Engineer: What is the target?

Analyst: It is an acetoacetate decarboxylase from Actinomycetes, or possibly one domain of it. Every structure and binding outcome here is computed, and none is measured.

Engineer: The target sequence is: MGVMYPPAPWYLRGQLYLSVFLVPVRDLPALPPGLRAPAVGGRVPVGAAWVDYQPGGTLHYRELLAAVLVRRGLGVHASITHIWVDSPASRAGGRALWAIPKELSTLHIAPPRAVADGIAGATIGVGRKLPGRLPAPLSIAQAGVTTPVRGTAALRAARITWRIPPDGPLGWLAGRRPVASVTLADFRLRFG

The starting design, a 64-residue minibinder, is: MTREEKKNLVHDLVIEYLRENPGIPPHELLDKVEAAVEARGGKLSVDELIFFYFDTIDEIEEND

In silico complex, binder last:
Amino acid sequence: MGVMYPPAPWYLRGQLYLSVFLVPVRDLPALPPGLRAPAVGGRVPVGAAWVDYQPGGTLHYRELLAAVLVRRGLGVHASITHIWVDSPASRAGGRALWAIPKELSTLHIAPPRAVADGIAGATIGVGRKLPGRLPAPLSIAQAGVTTPVRGTAALRAARITWRIPPDGPLGWLAGRRPVASVTLADFRLRFG
Amino acid sequence: MTREEKKNLVHDLVIEYLRENPGIPPHELLDKVEAAVEARGGKLSVDELIFFYFDTIDEIEEND
Repeated sequence: MGVMYPPAPWYLRGQLYLSVFLVPVRDLPALPPGLRAPAVGGRVPVGAAWVDYQPGGTLHYRELLAAVLVRRGLGVHASITHIWVDSPASRAGGRALWAIPKELSTLHIAPPRAVADGIAGATIGVGRKLPGRLPAPLSIAQAGVTTPVRGTAALRAARITWRIPPDGPLGWLAGRRPVASVTLADFRLRFG
Repeated sequence: MTREEKKNLVHDLVIEYLRENPGIPPHELLDKVEAAVEARGGKLSVDELIFFYFDTIDEIEEND
């Protein structure tokens, strides 16, 4: 008998603190078959995000992820290469439902601090909230599975300074500066 | 049914169903809400479900 998890879809809300990096193609982790990273000047956009899934949705838990912007045919997606959560139900469900390679970790996300033990830390400076809400459409492409994500968020300015061990699982991002950071504040989404 | 009518109905149903079963999973809750809206000749989009449901949850938390 495995770990119990809610069936798809998951309705989730919370705060997401995102940095975008431009990473040389040769430095990317392996991608699932059939996915290509569209490079411009030899570099590909990579998102790294701290996510605080707050109570009131299907589950609540904390998450750290890295995702590469990819194509499958004419489609554009995010492919999650690394992801840690502090919920066994989220790990089991994410893996079974959507082929998302969730692993367990101890996570703390309370701006200005965020830490995933042995993986990464960050100082998160949160700035002004822009009025209104924007759609945050996304699809997640994993091996053999493409999962739609629908939702909205408010935008809030952010400055995120990362501390990533070079010999850790996110070592391929170590020492890089994000080209942009933003908070997707009070996000509301349907996963799946 | 108008968008405002759907919003108010979702609000009232979410509060009622959560009072009846505080541990109801969101997907079951939203299935019940969709059925009630459909019974009145309405239809909820995915975006309407997300918005109206979480708007209600935010309101509940602000009042608690």

Where is the site?

Analyst: It spans the target's strand residues Y11, L12, R13, R150, G151, R188, L189 and R190, and its loop residues P7, P55, G56, G57 and T58. The binder faces it with helices 2 and 3. Each candidate is compared with the reference, the best design so far.

Engineer: Does K43D, in a binder loop, strengthen binding?

Analyst: No, predicted binding gets much weaker, and the candidate has no reliable placement on the target. K43 has no steady contact with the target, so the contacts don't explain the cost of reversing its charge.

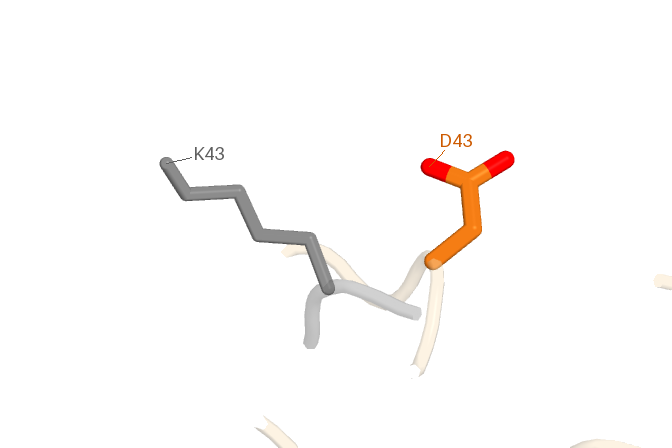
K43D overlaid on the reference pose, with the old side chain gray and the new one orange; target residues, blue in these close-ups, are too distant to appear. Dashes in these pictures mark polar contacts in a single prediction; a bond that most other predictions lack is treated as absent in the text.

Engineer: Should I expect D55E, in helix 3, to boost binding?

Analyst: No, expect a decline. The binder's D55 forms a salt bridge with the target's R188, and with glutamate the pose becomes uncertain. The charge is the same, so the extra methylene may put it at an awkward distance.

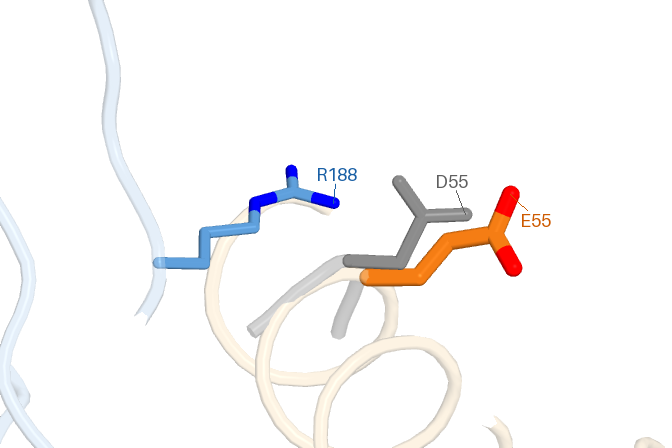
D55E beside the target's R188.

Engineer: Does the H27I candidate bind more tightly than the reference?

Analyst: No, far less tightly in the prediction. H27, in helix 2, rests against the target's P7, while the isoleucine version finds no dependable position. A flat ring may suit the proline better than a branched chain does.

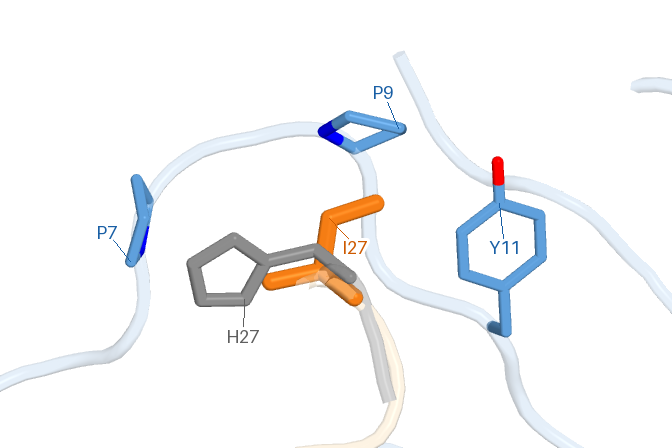
H27I overlaid on the reference pose, with the target's P7, P9 and Y11.

Engineer: In what direction, if any, would I57S move binding?

Analyst: Sharply downward, as modelled, leaving the binder's placement unresolved. I57, in helix 3, only grazes the target's R13 and G56, which hardly explains such a loss. Its hydrophobic bulk might support the binder's own fold.

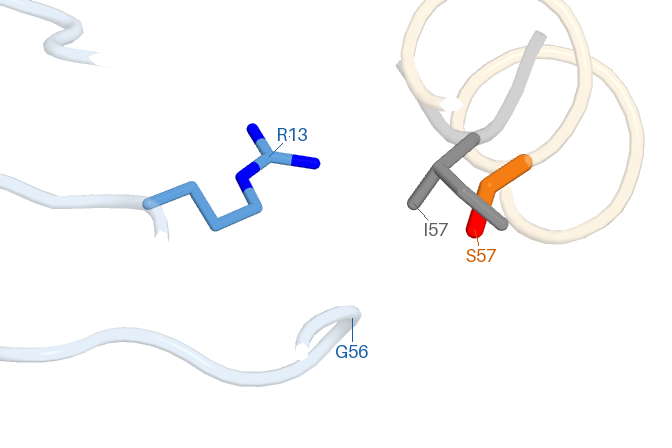
I57S near the target's R13 and G56.

Engineer: Say whether Y53Q hurts or helps binding.

Analyst: It is predicted to hurt badly. Y53, in helix 3, hydrogen-bonds to the backbone of the target's G56. Glutamine can form hydrogen bonds too, but it is shorter and more flexible, which may be why no credible pose emerges.

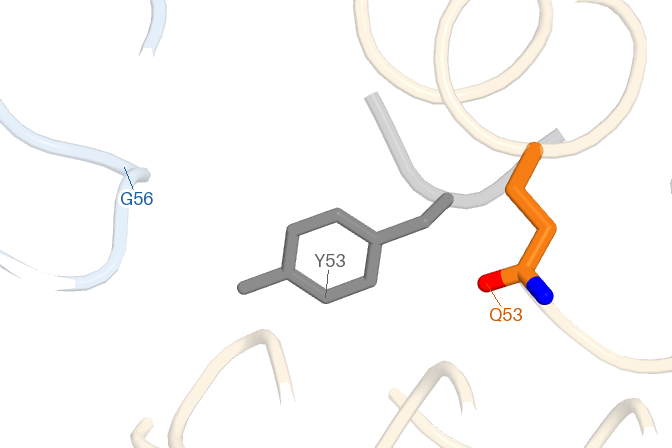
Y53Q beside the target's G56.

Engineer: Would P26A together with I57A strengthen the binder's grip?

Analyst: No, the predicted grip is far weaker, with no settled docking. P26, in helix 2, lies against the target's G57 and T58, and I57 brushes R13 and G56. Both mutations remove nonpolar surface, and either or both could be responsible.

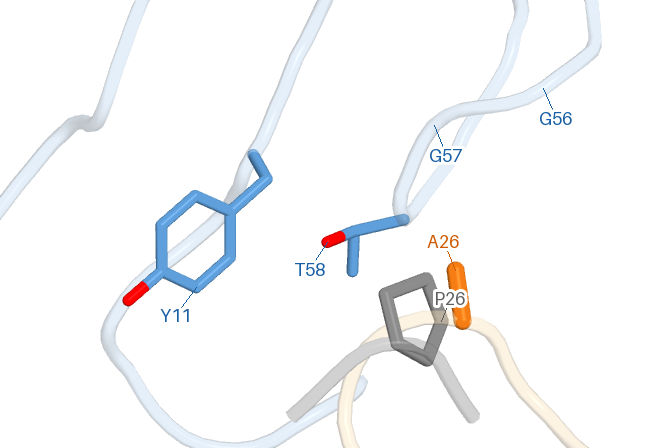
P26A with the target's Y11, G56, G57 and T58.

Engineer: Does F54Y strengthen binding?

Analyst: No, computed binding gets much weaker and the pose is in doubt. F54, in helix 3, nestles among the target's Y11, L12, R13, G57 and R188. Tyrosine adds only a hydroxyl, which suggests a snug space with no room or partner for it.

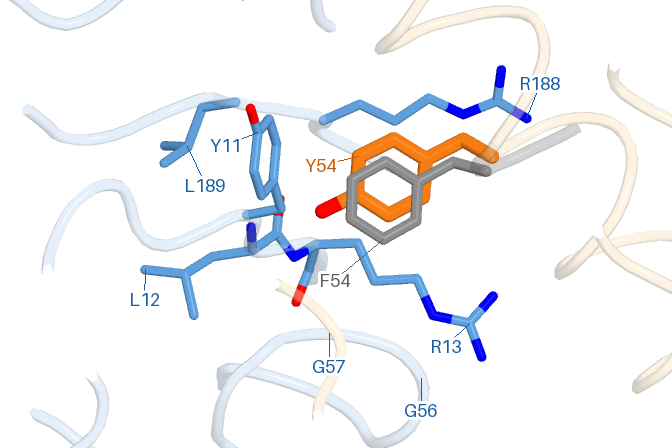
F54Y overlaid on the reference pose, with target residues including Y11, L12, R13, G57 and R188.

Engineer: Should I expect a boost from V46Y?

Analyst: No, expect a steep decline. V46, in helix 3, sits against the target's R190, and with tyrosine the complex is poorly defined. Aromatic rings can pair well with arginine, but this one may be too bulky for the spot.

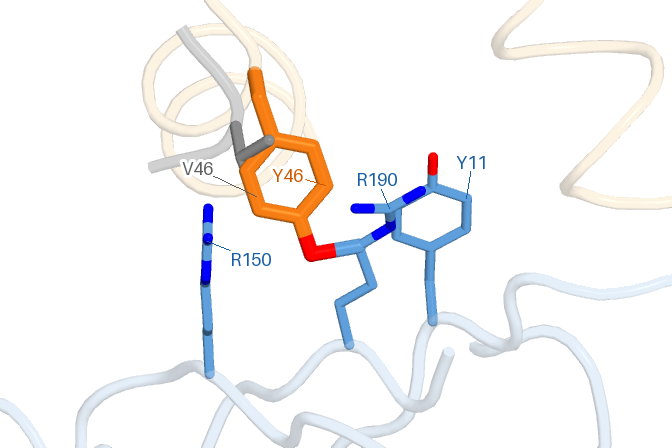
V46Y with the target's Y11, R150 and R190.

Engineer: Does the P26Y candidate bind more tightly than the reference?

Analyst: No, it is predicted to bind far less tightly, with no trustworthy pose. The compact proline fits against the target's G57 and T58. A large ring probably crowds that loop.

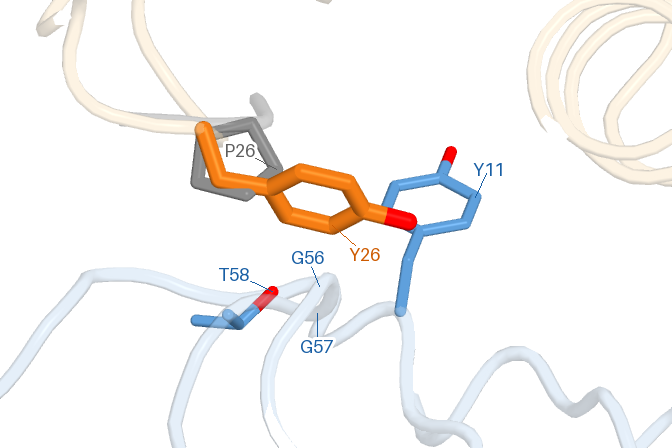
P26Y with the target's Y11, G56, G57 and T58.

Engineer: Which way would D58E move binding, if at all?

Analyst: Upward, in the prediction, so this candidate becomes the reference. Position 58, in helix 3, forms salt bridges with the target's R13 and R188 both before and after. Glutamate's longer reach may improve their geometry. The same swap is unfavorable at position 55, so the best length seems to depend on the position.

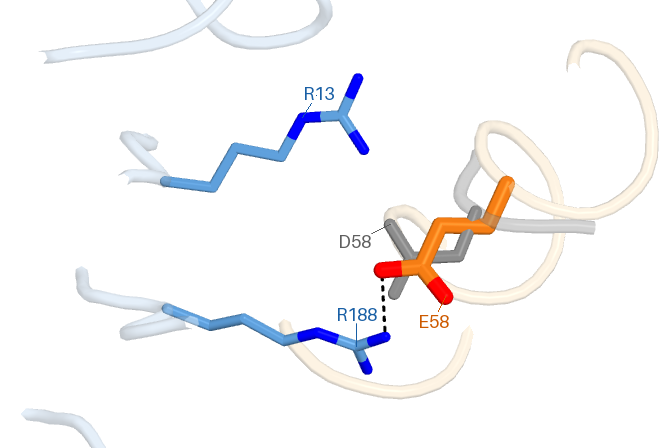
D58E with the target's R13 and R188.

Engineer: Does P26A combined with Y53I hurt or help?

Analyst: It hurts greatly, as modelled, and the binder's position becomes uncertain. Alanine offers less surface than proline to the target's G57 and T58, and isoleucine cannot make tyrosine's side-chain hydrogen bond to G56. The Y53Q result makes position 53 a suspect, but this candidate cannot separate the mutations.

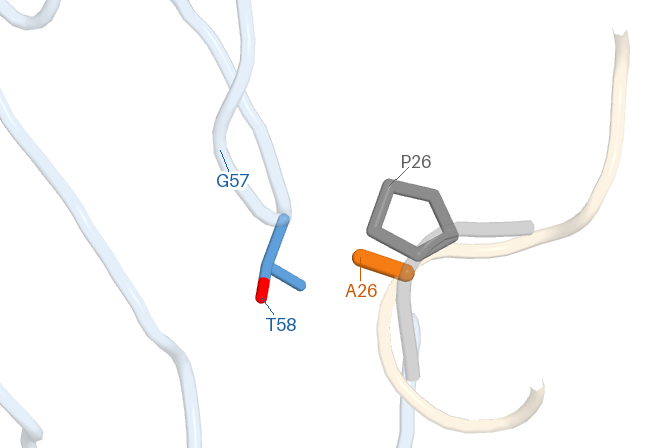
P26A overlaid on the reference pose, with the target's G57 and T58.

Engineer: Would F51D, in helix 3, strengthen the grip?

Analyst: Yes, predicted binding is much stronger, and the new reference carries both D58E and F51D. F51 has a backbone hydrogen bond with the target's R188 in the starting design, but hardly meets it once D58E is present. D51 makes that hydrogen bond and adds a salt bridge to R188. A negative charge plausibly suits this arginine-rich surface better than a little-used hydrophobic ring.

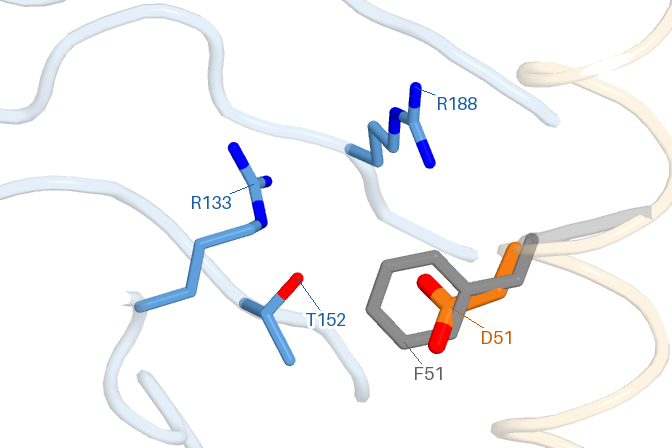
F51D with the target's R133, T152 and R188.

Engineer: Does P26I with F54L strengthen binding?

Analyst: No, computed binding gets far weaker, without a convincing pose. Isoleucine is bulkier than the proline facing the target's G57 and T58. Leucine lacks the flat ring that F54 sets between Y11, R13 and R188. Either change could spoil the fit.

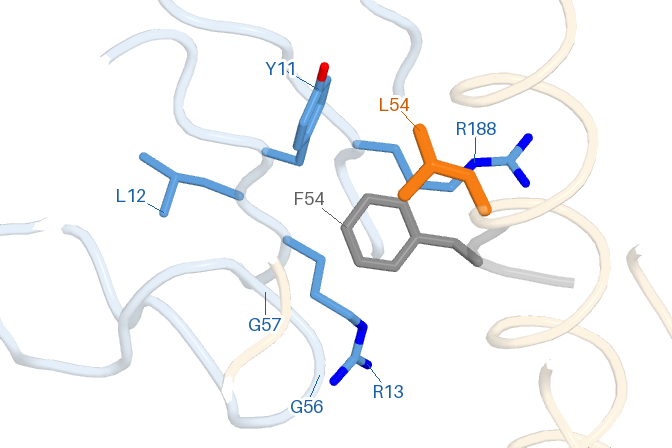
F54L with the target's Y11, L12, R13, G56, G57 and R188.

Engineer: Should I expect F54I plus E61Q to boost binding?

Analyst: No, expect a large decline, with the docking unresolved. Isoleucine replaces the closely surrounded ring of F54, and glutamine removes the charge that E61, in helix 3, uses for a salt bridge with the target's R13. Their separate costs are unknown.

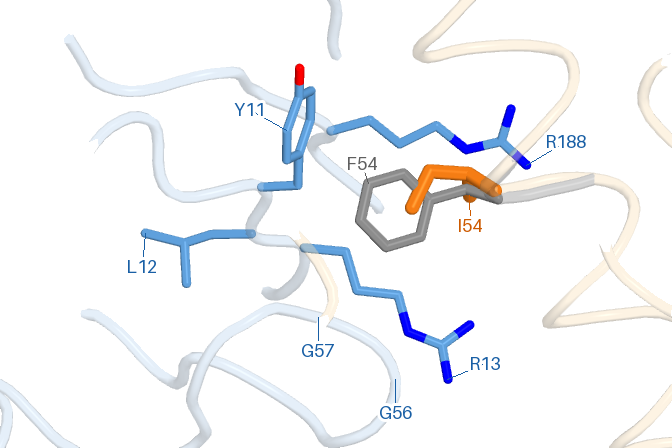
F54I overlaid on the reference pose, with target residues including Y11, L12, R13 and R188.

Engineer: Does the D51S candidate bind more tightly than the reference?

Analyst: No, less tightly by prediction. The binder's D51 has a salt bridge and a backbone hydrogen bond with the target's R188, whereas serine makes only glancing contact. Being small and polar is apparently not enough here.

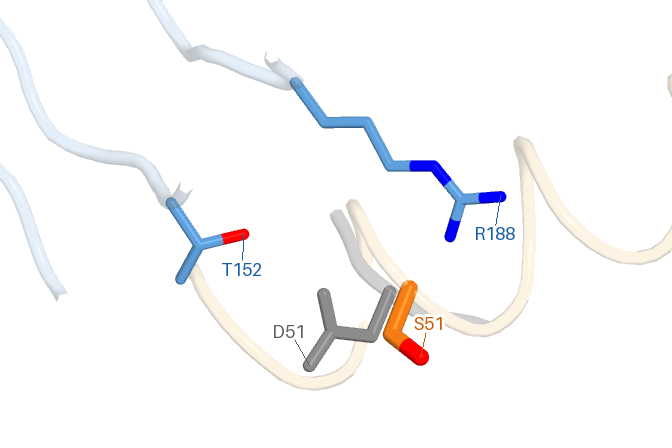
D51S with the target's T152 and R188.

Engineer: In what direction, if any, would D51N move binding?

Analyst: Steeply downward, as computed. Asparagine has nearly the shape of aspartate and still hydrogen-bonds to the target's R188, but it cannot form the salt bridge. Together with the serine result, that points to charge as the useful feature. The contacts don't explain why asparagine fares worse than serine.

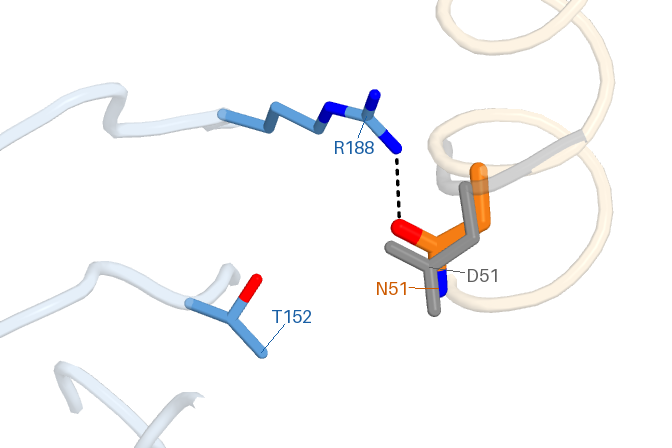
D51N with the target's T152 and R188.

Engineer: Say whether H27Y with F54L hurts or helps.

Analyst: The pair is predicted to hurt severely, and no reliable arrangement emerges. Tyrosine enlarges the ring that faces the target's P7, while leucine removes the ring beside Y11 and R13. Every candidate that replaces F54 fares poorly, so leucine is a plausible cause, though it is never tested alone.

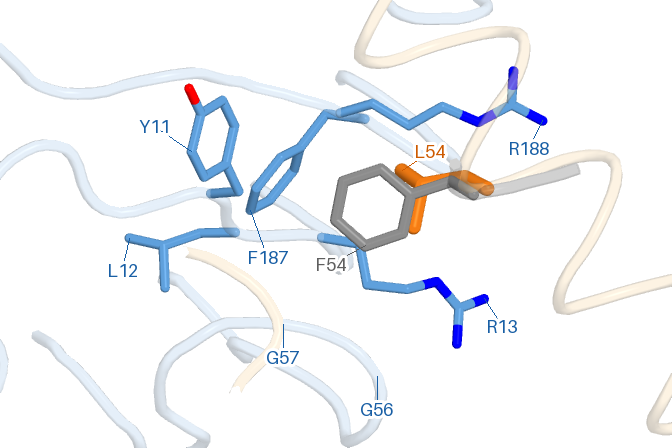
F54L with target residues including Y11, L12, R13, F187 and R188.

Engineer: Would P26V together with L49T strengthen the grip?

Analyst: Yes, predicted binding strengthens, and this candidate becomes the reference. Valine, close to proline in size, keeps the contact with the target's G57 and T58. In helix 3, the smaller, more polar threonine lies against the target's Y11, as leucine does. The contacts don't explain the gain, and neither mutation can take sole credit. The salt bridge from the binder's D51 to R188 also disappears, so that pairing is not essential in every version of the design.

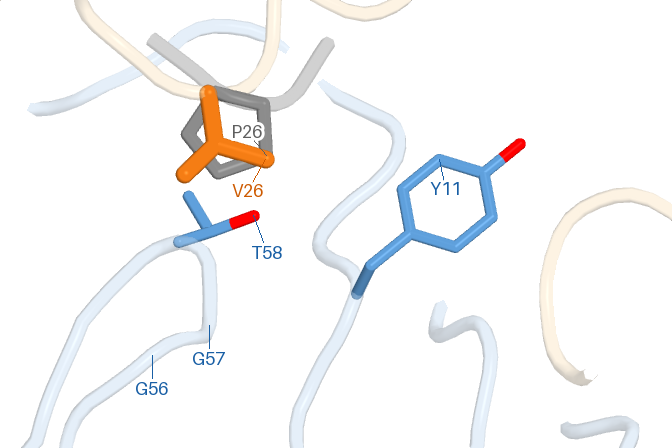
P26V with the target's Y11, G56, G57 and T58.

Engineer: Which design is best overall?

Analyst: That last candidate, carrying P26V, L49T, F51D and D58E. Its predicted binding is far better than the starting design's, and its interface is modelled with confidence.

Its sequence is: MTREEKKNLVHDLVIEYLRENPGIPVHELLDKVEAAVEARGGKLSVDETIDFYFDTIEEIEEND

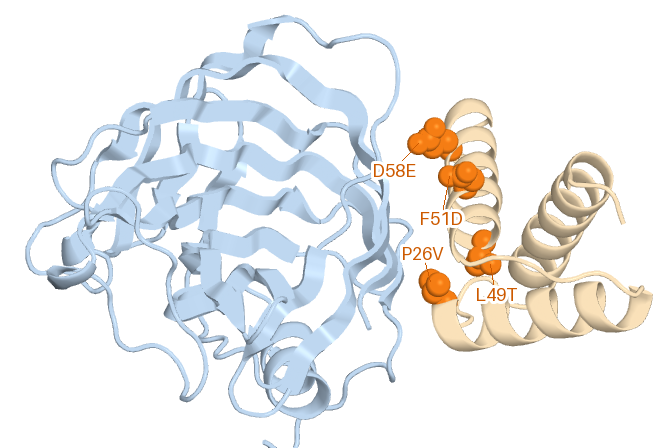
The final complex, with the target pale blue, the binder pale orange and the side chains that differ from the start as orange spheres.

Engineer: What does this target want from a binder?

Analyst: The predictions favor a close-fitting nonpolar center with acidic residues around it. The binder's F54 sits among the target's Y11, L12, R13, G57 and R188, and is best left as phenylalanine. The binder's L30, T49 and I50 also meet Y11, with I50 extending to R188, L189 and R190. A compact V46 lies against R150 and R190.

Along the target's loops, the predictions favor tyrosine at binder position 53 for the hydrogen bond to G56, histidine at 27 against P7, and a compact valine or proline at 26 against G57 and T58.

For the target's arginines, they favor carboxylates of suitable length. In the final model, the binder's D47 pairs with R150, D55 and E58 with R188, and E61 with R13. Aspartate is also the preferred residue at 51, although its salt bridge is absent from that model.

They argue against large rings at binder positions 26 and 46, an added hydroxyl at 54, a longer acid at 55 and neutral replacements for D51. Residues with little or no target contact also need care, since K43D and I57S both bring large predicted losses.